Reading a nanobody interface on a Flavobacterium outer membrane protein

One phenylalanine on a helix of this target meets several parts of the starting binder at once: the first and third binding loops (CDR1 and CDR3) and the framework between them. The target is an outer membrane protein beta-barrel domain-containing protein from an unclassified Flavobacterium, and the binder is a nanobody. Every structure and outcome here is computed, not measured, so experiments could disagree.

Target sequence: MLFCVITGSIKAQDLGNNEVHVAYSDGFTLGAIDSFSNILPTAIIDGFTGEKTKIESESSFGMIEAGYRYQITDRSRVGLDLGYQNYSSKMITEKTSKTVKRAVDYILILPTANYTYLRTSLVDFYGSASIGAYLTNEKITETNQNVIKNNSIDLGWQVNPICLRVGEKLSGFAELGFGIKGFVTAGVNYKF
Starting binder sequence: QVQLVESGGGSVQPGGSLRLSCVVSGYTFIPIATGWFRQVPGKGLEWVSGIISIAGYTYYADSVKGRFTISQDNAKNTVYLQMNSLKPEDTAMYYCAALFFDEEDLEPYHYWGKGTQVTVSS

A model of the two together, with the target as the first chain:
């Protein structure tokens, strides 16, 4: 079984060593974490009986990102991604129709490295790996005006083995993989 | 019908280890997330750990970070909680829970197991 990525030729692009980008990720992983975090409030309402409880989640859009990269070698870029994802949810028991409102902000801070497998004058085919943190700021509002705030910081990582950027100074890109951003990231990139 | 069956509980001395198992059955898709909660005697329900099944993303309550490890074996539809360096404060009934989306309306549902007792005593 051959898993060597045979790195293709690298053609120099005379576009500068700096990049900024804005992007959107599907946000699947934080969505799943957030949905699972709603189980505890449901269990409190239902009295933890093992009965089926319905979680109502009003998902916002996925993750919005901005980032920077600097080309340190012909094949390597390093930098930082900042991301933001928000959820609001409402818990309703089928028995009493009692409600609890929840709002959560996720802030992602990911040092990132990119490695170019192949580059032409128009196309950059690369891989990406990131490790850093995400911050969770949670606010829970009960029907009787009680407000609970929780904050945390946890490990975040992303691996995108299949990434493509197409264009010159201004370009579009897509990254496929898995991790804290989810599976698909797409955006626009500006080199200078 | 989705069923969660916990096992692996028991009594152990402080500093010991136990591995809990949760077998999830009765579904056509793997769960979105599976995790562990515990009810400590005289206290309420407390979240312990979770795993996002497809992404393999694990996360933990602060009280168990570094001591507990959650993992999954999708071939056996089983989620494990490896509990090391156990303390008397970890004595509790441990419950497995799993989150699913309904295929028809795509709304989340969750199920609980019946629990397994963990006792840490000198």
């Amino acid at each position: 079984m051959l898993f060597c990525v045979i790195t293709g030729s690298i053609k120099a692009q005379d576009l500068g060593n700096n990049e900024v980008h804005v992007a959107y990720s599907d946000g699947f992983t934080l969505g799943a974490i957030d949905s699972f975090s709603n189980i505890l409030p449901t269990a409190i309402i239902d009295g933890f009986t093992g009965e089926k409880t319905k979680i109502e989640s009003e998902s916002s859009f996925g993750m919005i990102e901005a980032g920077y990269r600097y080309q340190i070698t012909d094949r390597s870029r390093v930098g930082l991604d900042l991301g933001y994802q928000n959820y609001s949810s409402k818990m309703i028991t089928e028995k009493t129709s009692k409600t609890v409102k929840r709002a959560v902000d996720y802030i992602l801070i990911l040092p990132t490295a990119n490695y170019t497998y192949l580059r032409t004058s128009l196309v950059d085919f690369y891989g990406s790996a990131s490790i850093g943190a995400y911050l969770t700021n949670e606010k829970i509002t009960e029907t009787n005006q009680n407000v609970i705030k929780n904050n945390s910081i946890d490990l975040g990582w992303q691996v995108n083995p299949i990434c493509l950027r197409v264009g010159e100074k201004l370009s579009g890109f897509a990254e496929l993989g898995f991790g804290i951003k989810g599976f698909v990231t797409a955006g626009v990139n500006y080199k200078f | 019908q989705v069923q969660l069956v916990e096992s692996g509980g028991g009594s152990v001395q402080p500093g010991g280890s136990l591995r809990l198992s949760c077998v999830v059955s009765g579904y056509t898709f793997i769960p979105i997330a599976t995790g562990w909660f515990r009810q400590v005697p005289g206290k309420g329900l407390e979240w312990v750990s979770g795993i996002i099944s497809i992404a393999g993303y694990t996360y933990y309550a602060d009280s168990v970070k570094g001591r507990f490890t959650i993992s999954q074996d999708n071939a056996k539809n089983t989620v494990y909680l490896q509990m090391n360096s156990l303390k008397p404060e970890d004595t509790a009934m441990y419950y497995c829970a799993a989150l699913f989306f309904d295929e028809e309306d795509l709304e989340p549902y969750h199920y609980w197991g019946k629990g397994t007792q963990v006792t840490v005593s000198s």

Residues are numbered sequentially along each chain. The phenylalanine is the target's Phe36. Around it lie the greasy Ala32, Ile33 and Ile39, with Trp157 and Ile180 further along the site and the charged Lys54 and Asp154 at other points. The starting design is the first lead.

The binder's Thr34, in CDR1, and Ala97, in CDR3, both make only slight contact with the target's Phe36. Hypothetically, would Thr34 to Tyr with Ala97 to Leu make this binder worse at binding the target or better?

Worse, by prediction, so the starting design remains the current lead. The variant has no reliable modelled pose, so its new contacts can't be read. Both side chains grow, and there may be little room for them, but the two mutations aren't separated.

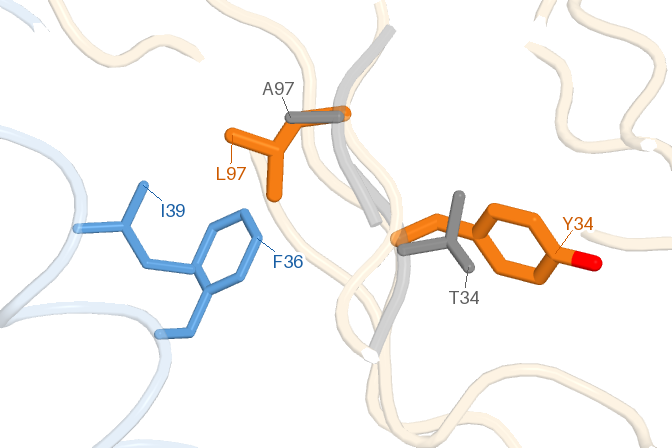
Thr34 to Tyr and Ala97 to Leu near the target's Phe36 and Ile39, with old side chains gray, new ones orange and target residues blue. Each close-up shows one of several predicted models, with close polar atoms joined by dashes; the description keeps to bonds found in a majority of the models.

In CDR2, the binder's Tyr57 lies against the target's Thr29, Trp157, Gly179 and Ile180, and its side chain hydrogen-bonds to the backbone of Leu155, Gly156 and Trp157. In CDR3, Glu107 forms a salt bridge with Lys54, Pro108 lightly meets Lys54 and Ile55, and Tyr109 covers Lys52. Can you tell me, please, whether predicted binding gets worse or better with Tyr57 to Trp, Glu107 to Asp, Pro108 to Val and Tyr109 to Gln?

Worse, most likely, and the lead is unchanged. The model doesn't settle on a pose for this variant. Trp can't reproduce the Tyr hydroxyl's hydrogen bonds, which may matter, though any of the four mutations could be responsible.

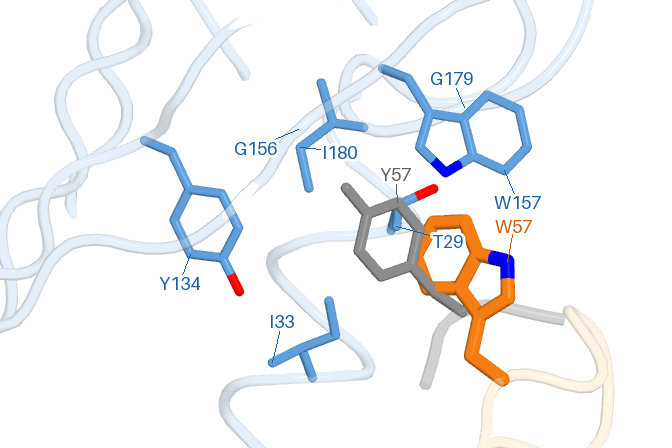
Tyr57 to Trp beside the target's Thr29, Ile33, Tyr134, Gly156, Trp157, Gly179 and Ile180.

The binder's Ala33 touches the target's Phe36, and Leu99 touches Ser35 and Phe36. Ala55 makes slight contact with Thr29, Trp157 and Phe178, as Pro108 does with Lys54 and Ile55. Would you expect Ala33 to Ser, Ala55 to Tyr, Leu99 to Trp and Pro108 to Asn to help this binder engage the target?

Yes, the prediction is that they help, and all four carry forward in a new current lead. Tyr55 hydrogen-bonds to Thr29 and reaches Phe178, Gly179 and Phe183. Trp99 adds Ala32 to its contacts, Ser33 keeps Phe36, and Asn108 still makes only light contact. Larger aromatic side chains covering more greasy surface are a likely reason, but the credit can't be divided.

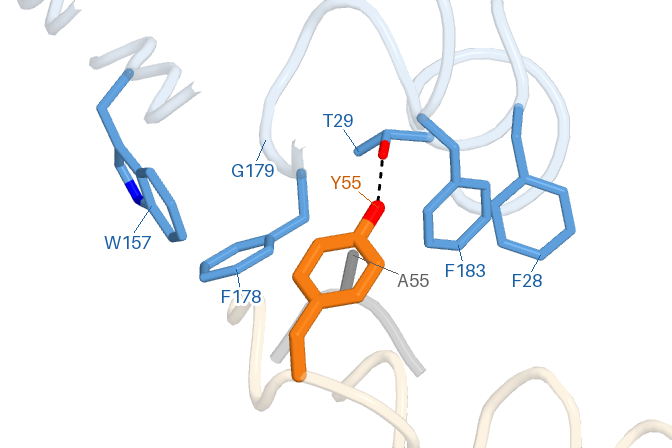
Ala55 to Tyr beside the target's Phe28, Thr29, Trp157, Phe178, Gly179 and Phe183.

In the current lead, the binder's Tyr59 sits against the target's Ile33 and Phe36, while Ala97 lightly meets Phe36. Hypothetically, would Tyr59 to Gln with Ala97 to Val make predicted binding worse or better?

Far worse, and neither mutation is kept. No trustworthy pose emerges. Gln is polar and has no ring to set against Ile33 and Phe36, a plausible cause, though Val97 may contribute.

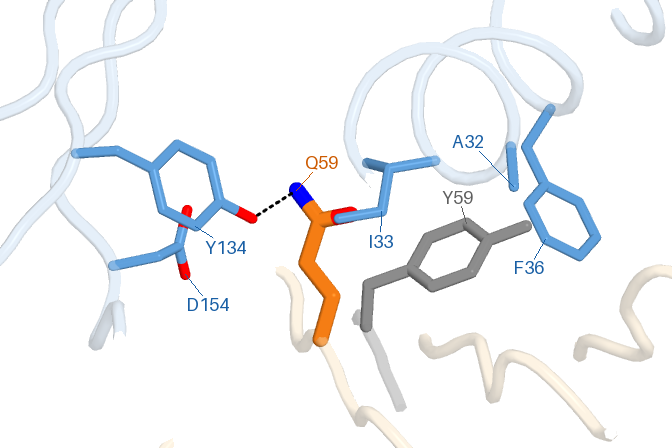
Tyr59 to Gln beside the target's Ala32, Ile33, Phe36, Tyr134 and Asp154.

The binder's Ala98, in CDR3, has no steady contact with the target. Can you tell me, please, whether predicted binding gets worse or better with Ala98 to Phe alone?

Worse, most likely, so Ala98 stays. Phe98 only grazes the target's Phe36. Elsewhere, Tyr95 gains Ile45 and Trp112 gains a backbone hydrogen bond with Gly50, while Leu45 loses Ile44. These contacts don't explain the drop.

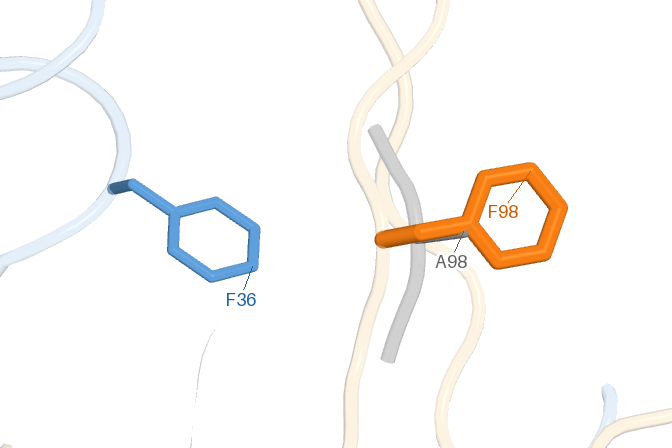
Ala98 to Phe near the target's Phe36.

The binder's His110 lies against the target's Ile39 and Ile55, and its backbone hydrogen-bonds with that of Thr53. Ala98 still has no steady contact. Would you expect His110 to Phe with Ala98 to Thr to help this binder engage the target?

Yes, it is predicted to help, and both mutations join the current lead. Phe110 keeps the earlier contacts, backbone bond included, and adds Phe36. Thr98 finds no steady contact. A greasy ring probably suits these neighbors better than the more polar His.

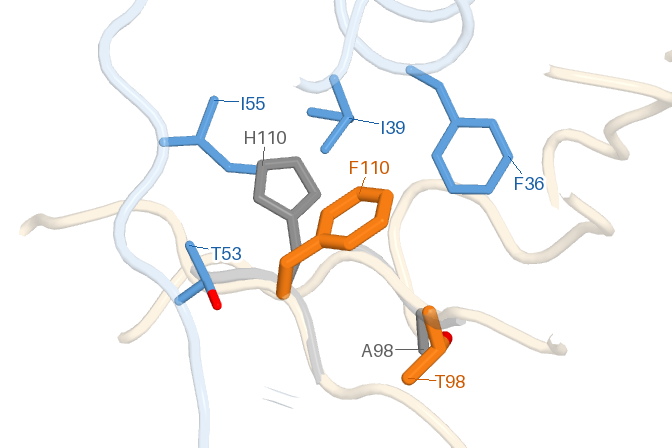
His110 to Phe and Ala98 to Thr near the target's Phe36, Ile39, Thr53 and Ile55.

In this lead, the binder's Tyr57 lies against the target's Thr29, Ile33, Trp157, Gly179 and Ile180, and its side chain hydrogen-bonds to the backbone of Leu155. Hypothetically, would Tyr57 to Phe, which removes just the hydroxyl, make predicted binding worse or better?

Better, and Phe57 enters the current lead. It keeps every one of those side-by-side contacts and gives up the hydrogen bond. Elsewhere, Trp99 and Phe110 gain Leu40 and Phe37 gains Pro41, while Glu107 loses its salt bridge with Lys54, Ile52 loses Ala32 and Tyr95 loses Phe48. Perhaps the hydrogen bond didn't repay the cost of burying a polar group.

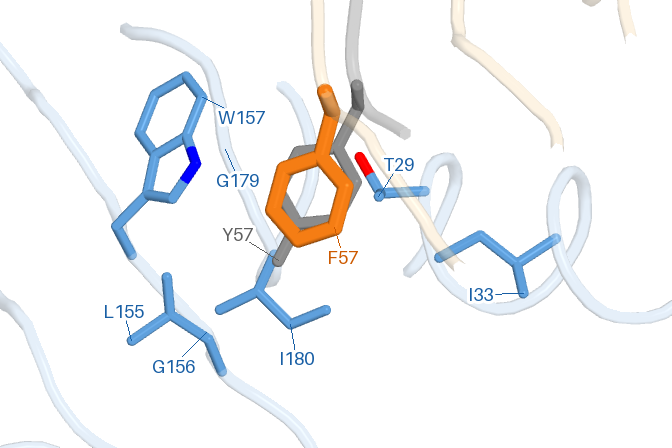
Tyr57 to Phe beside the target's Thr29, Ile33, Leu155, Gly156, Trp157, Gly179 and Ile180.

The binder's Ile52 touches the target's Thr29. Tyr55 hydrogen-bonds to Thr29 and covers Trp157, Phe178 and Phe183. Phe57 keeps the contacts just described, and Phe110 meets Phe36, Leu40 and Ile44. Can you tell me, please, whether predicted binding gets worse or better with Ile52 to Leu, Tyr55 to Trp, Phe57 to Leu and Phe110 to Leu?

Far worse, most likely, and the lead stands. The variant's pose is too uncertain to read. Leu is greasy but lacks an aromatic ring, so the loss of two rings may hurt; the mutations aren't tested apart.

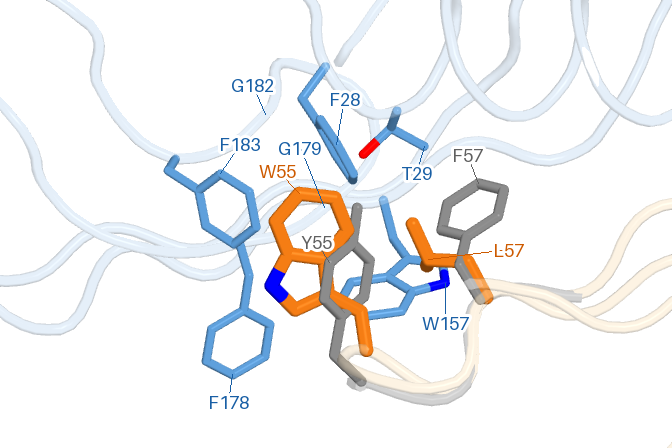
Tyr55 to Trp and Phe57 to Leu, laid onto the earlier design's pose, near the target's Phe28, Thr29, Trp157, Phe178, Gly179, Gly182 and Phe183.

Against the same lead, Tyr55, Phe57 and Phe110 have the contacts above, and the binder's Thr34 slightly touches the target's Phe36. Would you expect Thr34 to Ser with Tyr55, Phe57 and Phe110 each to Leu to help this binder engage the target?

No, it is predicted to hinder engagement badly, and nothing is carried forward. Again the modelled pose can't be relied on. Three aromatic rings disappear together, a likely reason, but their shares are unknown.

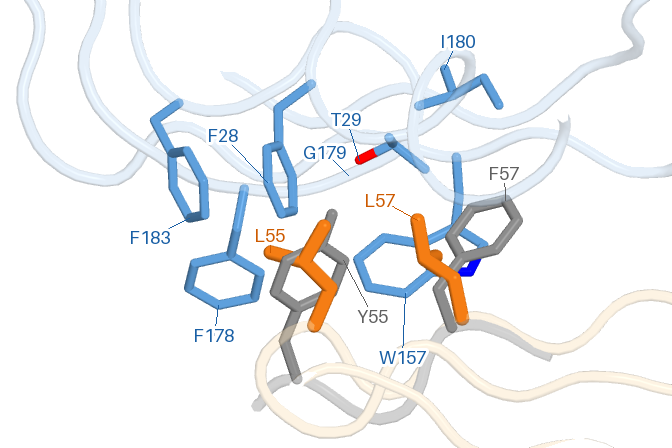
Tyr55 to Leu and Phe57 to Leu, laid onto the earlier design's pose, near the target's Phe28, Thr29, Trp157, Phe178, Gly179, Ile180 and Phe183.

The binder's Ser33 touches the target's Phe36, and Phe57 lies among Thr29, Ile33, Trp157, Gly179 and Ile180. Hypothetically, would Ser33 to Ala with Phe57 to Tyr make predicted binding worse or better?

Far worse, so Ser33 and Phe57 stay. Ala33 still touches Phe36, and Tyr57 keeps its neighbors and regains the hydrogen bond to the backbone of Leu155. Phe110 loses Ile44. That small loss hardly explains so large a drop, and the two mutations can't be told apart.

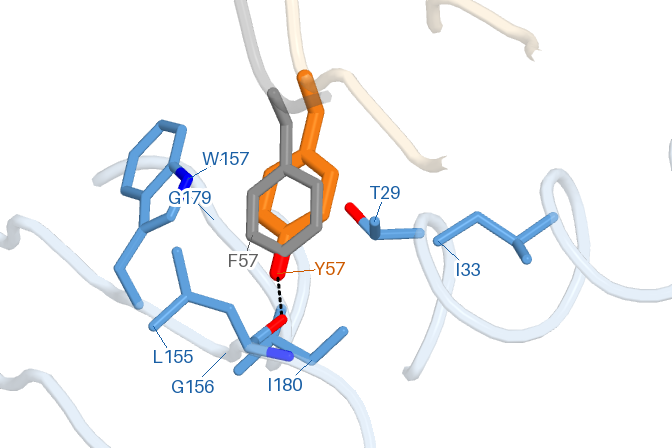
Phe57 to Tyr beside the target's Thr29, Ile33, Leu155, Gly156, Trp157, Gly179 and Ile180.

The binder's Ser33 and Phe57 are as before, Gly35 lightly meets the target's Phe36, and Phe110 touches Phe36, Leu40 and Ile44. Can you tell me, please, whether predicted binding gets worse or better with Ser33 to Gln, Gly35 to Leu, Phe57 to Val and Phe110 to Ser?

Far worse, most likely, and the lead holds. The model gives no dependable pose. Val and Ser are much smaller than Phe and would probably leave greasy target surface uncovered, though Gln33 and Leu35 may also do harm.

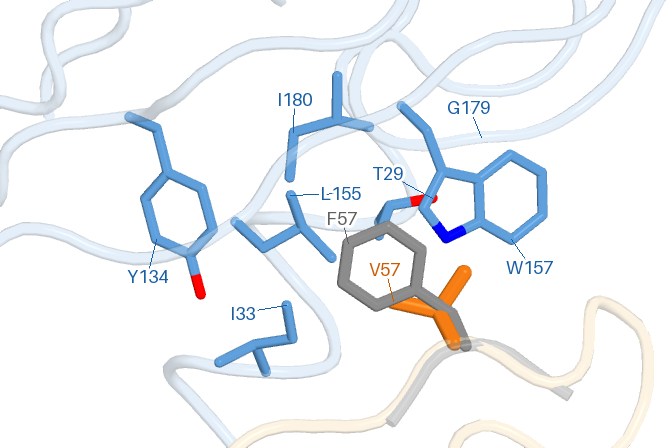
Phe57 to Val, laid onto the earlier design's pose, near the target's Thr29, Ile33, Tyr134, Leu155, Trp157, Gly179 and Ile180.

The binder's Ser33 touches the target's Phe36, and Ile52 touches Thr29. Would you expect Ser33 to Leu with Ile52 to Phe to help this binder engage the target?

No, the pair is predicted to hinder engagement strongly, and the lead is unchanged. Leu33 keeps Phe36, and Phe52 even adds Ala32 and Ile33. But Trp47 and Tyr59 lose Phe36, and Trp99 loses Ser35. The added bulk may displace these neighbors.

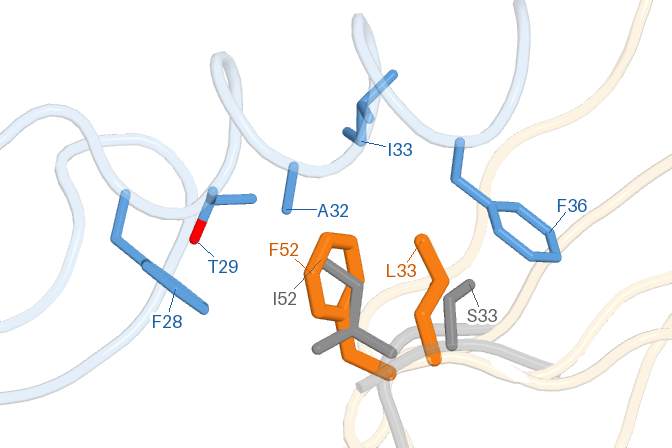
Ser33 to Leu and Ile52 to Phe near the target's Phe28, Thr29, Ala32, Ile33 and Phe36.

The binder's Ile54, in CDR2, has no steady contact in this lead, and Thr98 only grazes the target's Phe36. Hypothetically, would Ile54 to Phe with Thr98 to Ala make predicted binding worse or better?

Better, and both mutations enter the current lead. Phe54 now rests against Phe183, while Ala98 has no steady contact. Tyr55 gains Gly179, Trp99 gains Ile55 and Glu107 regains contact with Lys54; Phe37 loses Pro41, and Trp99 and Phe110 lose Leu40. The new pairing of aromatic residues is a likely benefit, though Ala98 isn't ruled out as a contributor.

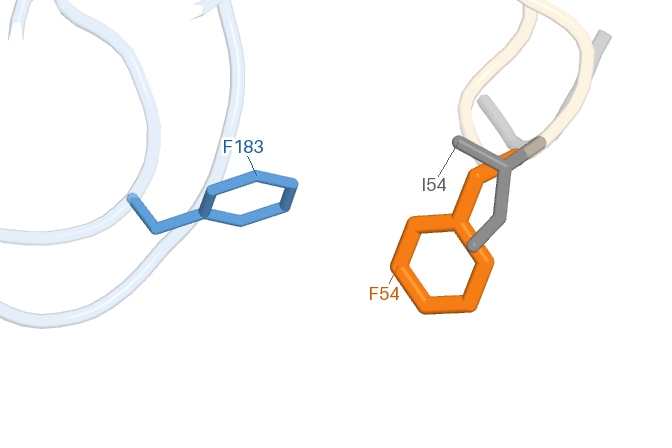
Ile54 to Phe beside the target's Phe183.

The binder's Phe57 now touches the target's Thr29, Ile33, Tyr134, Gly156, Trp157, Gly179 and Ile180. Asn108 lies against Ile55 and shares a backbone hydrogen bond with it. Can you tell me, please, whether predicted binding gets worse or better with Phe57 to Asn and Asn108 to Arg?

Far worse, most likely, so neither is kept. No pose can be trusted. Asn57 is small and polar where a large greasy ring had been, a probable cause, but Arg108 may add to it.

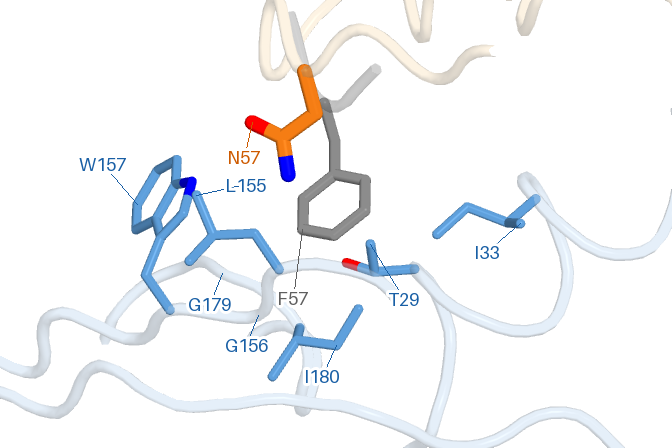
Phe57 to Asn beside the target's Thr29, Ile33, Leu155, Gly156, Trp157, Gly179 and Ile180.

The binder's Tyr55 hydrogen-bonds to the target's Thr29 and covers Trp157, Phe178, Gly179 and Phe183, while Tyr59 lies against Ile33 and Phe36. Would you expect Tyr55 to Leu with Tyr59 to Asp to help this binder engage the target?

No, it is predicted to hinder engagement severely, and the lead stays as it was. The pose is again unreliable. A negative charge at position 59 suits greasy Ile33 and Phe36 poorly, which may be part of the reason, alongside the loss of Tyr55.

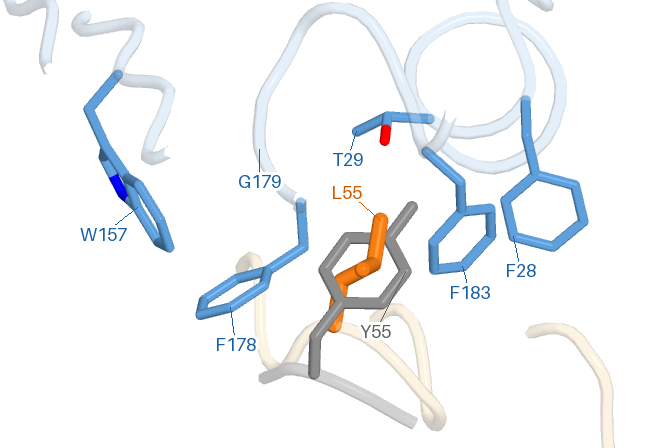
Tyr55 to Leu beside the target's Phe28, Thr29, Trp157, Phe178, Gly179 and Phe183.

The overall best is therefore the lead formed by Ile54 to Phe with Thr98 to Ala. Relative to the start, it carries Ser33, Phe54, Tyr55, Phe57, Trp99, Asn108 and Phe110, with position 98 back to Ala. It is predicted to bind far better than the starting design.

Final binder sequence: QVQLVESGGGSVQPGGSLRLSCVVSGYTFIPISTGWFRQVPGKGLEWVSGIISFYGFTYYADSVKGRFTISQDNAKNTVYLQMNSLKPEDTAMYYCAAWFFDEEDLENYFYWGKGTQVTVSS

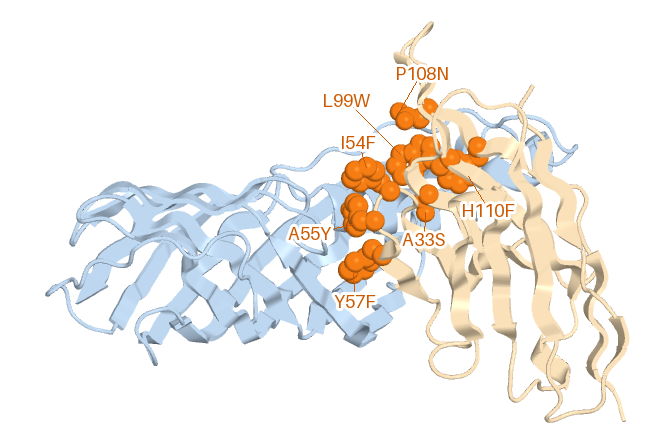
The whole final complex, with the target pale blue, the binder pale orange and the side chains that differ from the start as orange spheres.

What does this target want from a binder? The predictions favor broad aromatic cover. Position 57 wants Phe: removing the Tyr hydroxyl is the one gain here tested alone, and Trp, Leu, Val, Asn and a return to Tyr all appear in variants that fall. Tyr at 55 and 59, Trp at 99, and Phe at 54 and 110 serve the greasy surface around Phe36, Trp157 and Phe183, though their separate shares are unproven. Position 33 seems to favor small Ser, and position 52 Ile, again judged only from combined mutations. Position 98 is best kept small, since Phe there is predicted to hurt by itself. Charge should match too: Lys65 pairs with the target's Asp154, and Glu107 with Lys54. The things to avoid are polar or charged side chains against Ile33 and Phe36, the loss of rings at 55, 57 and 110, and the assumption that more contacts or hydrogen bonds always mean better predicted binding.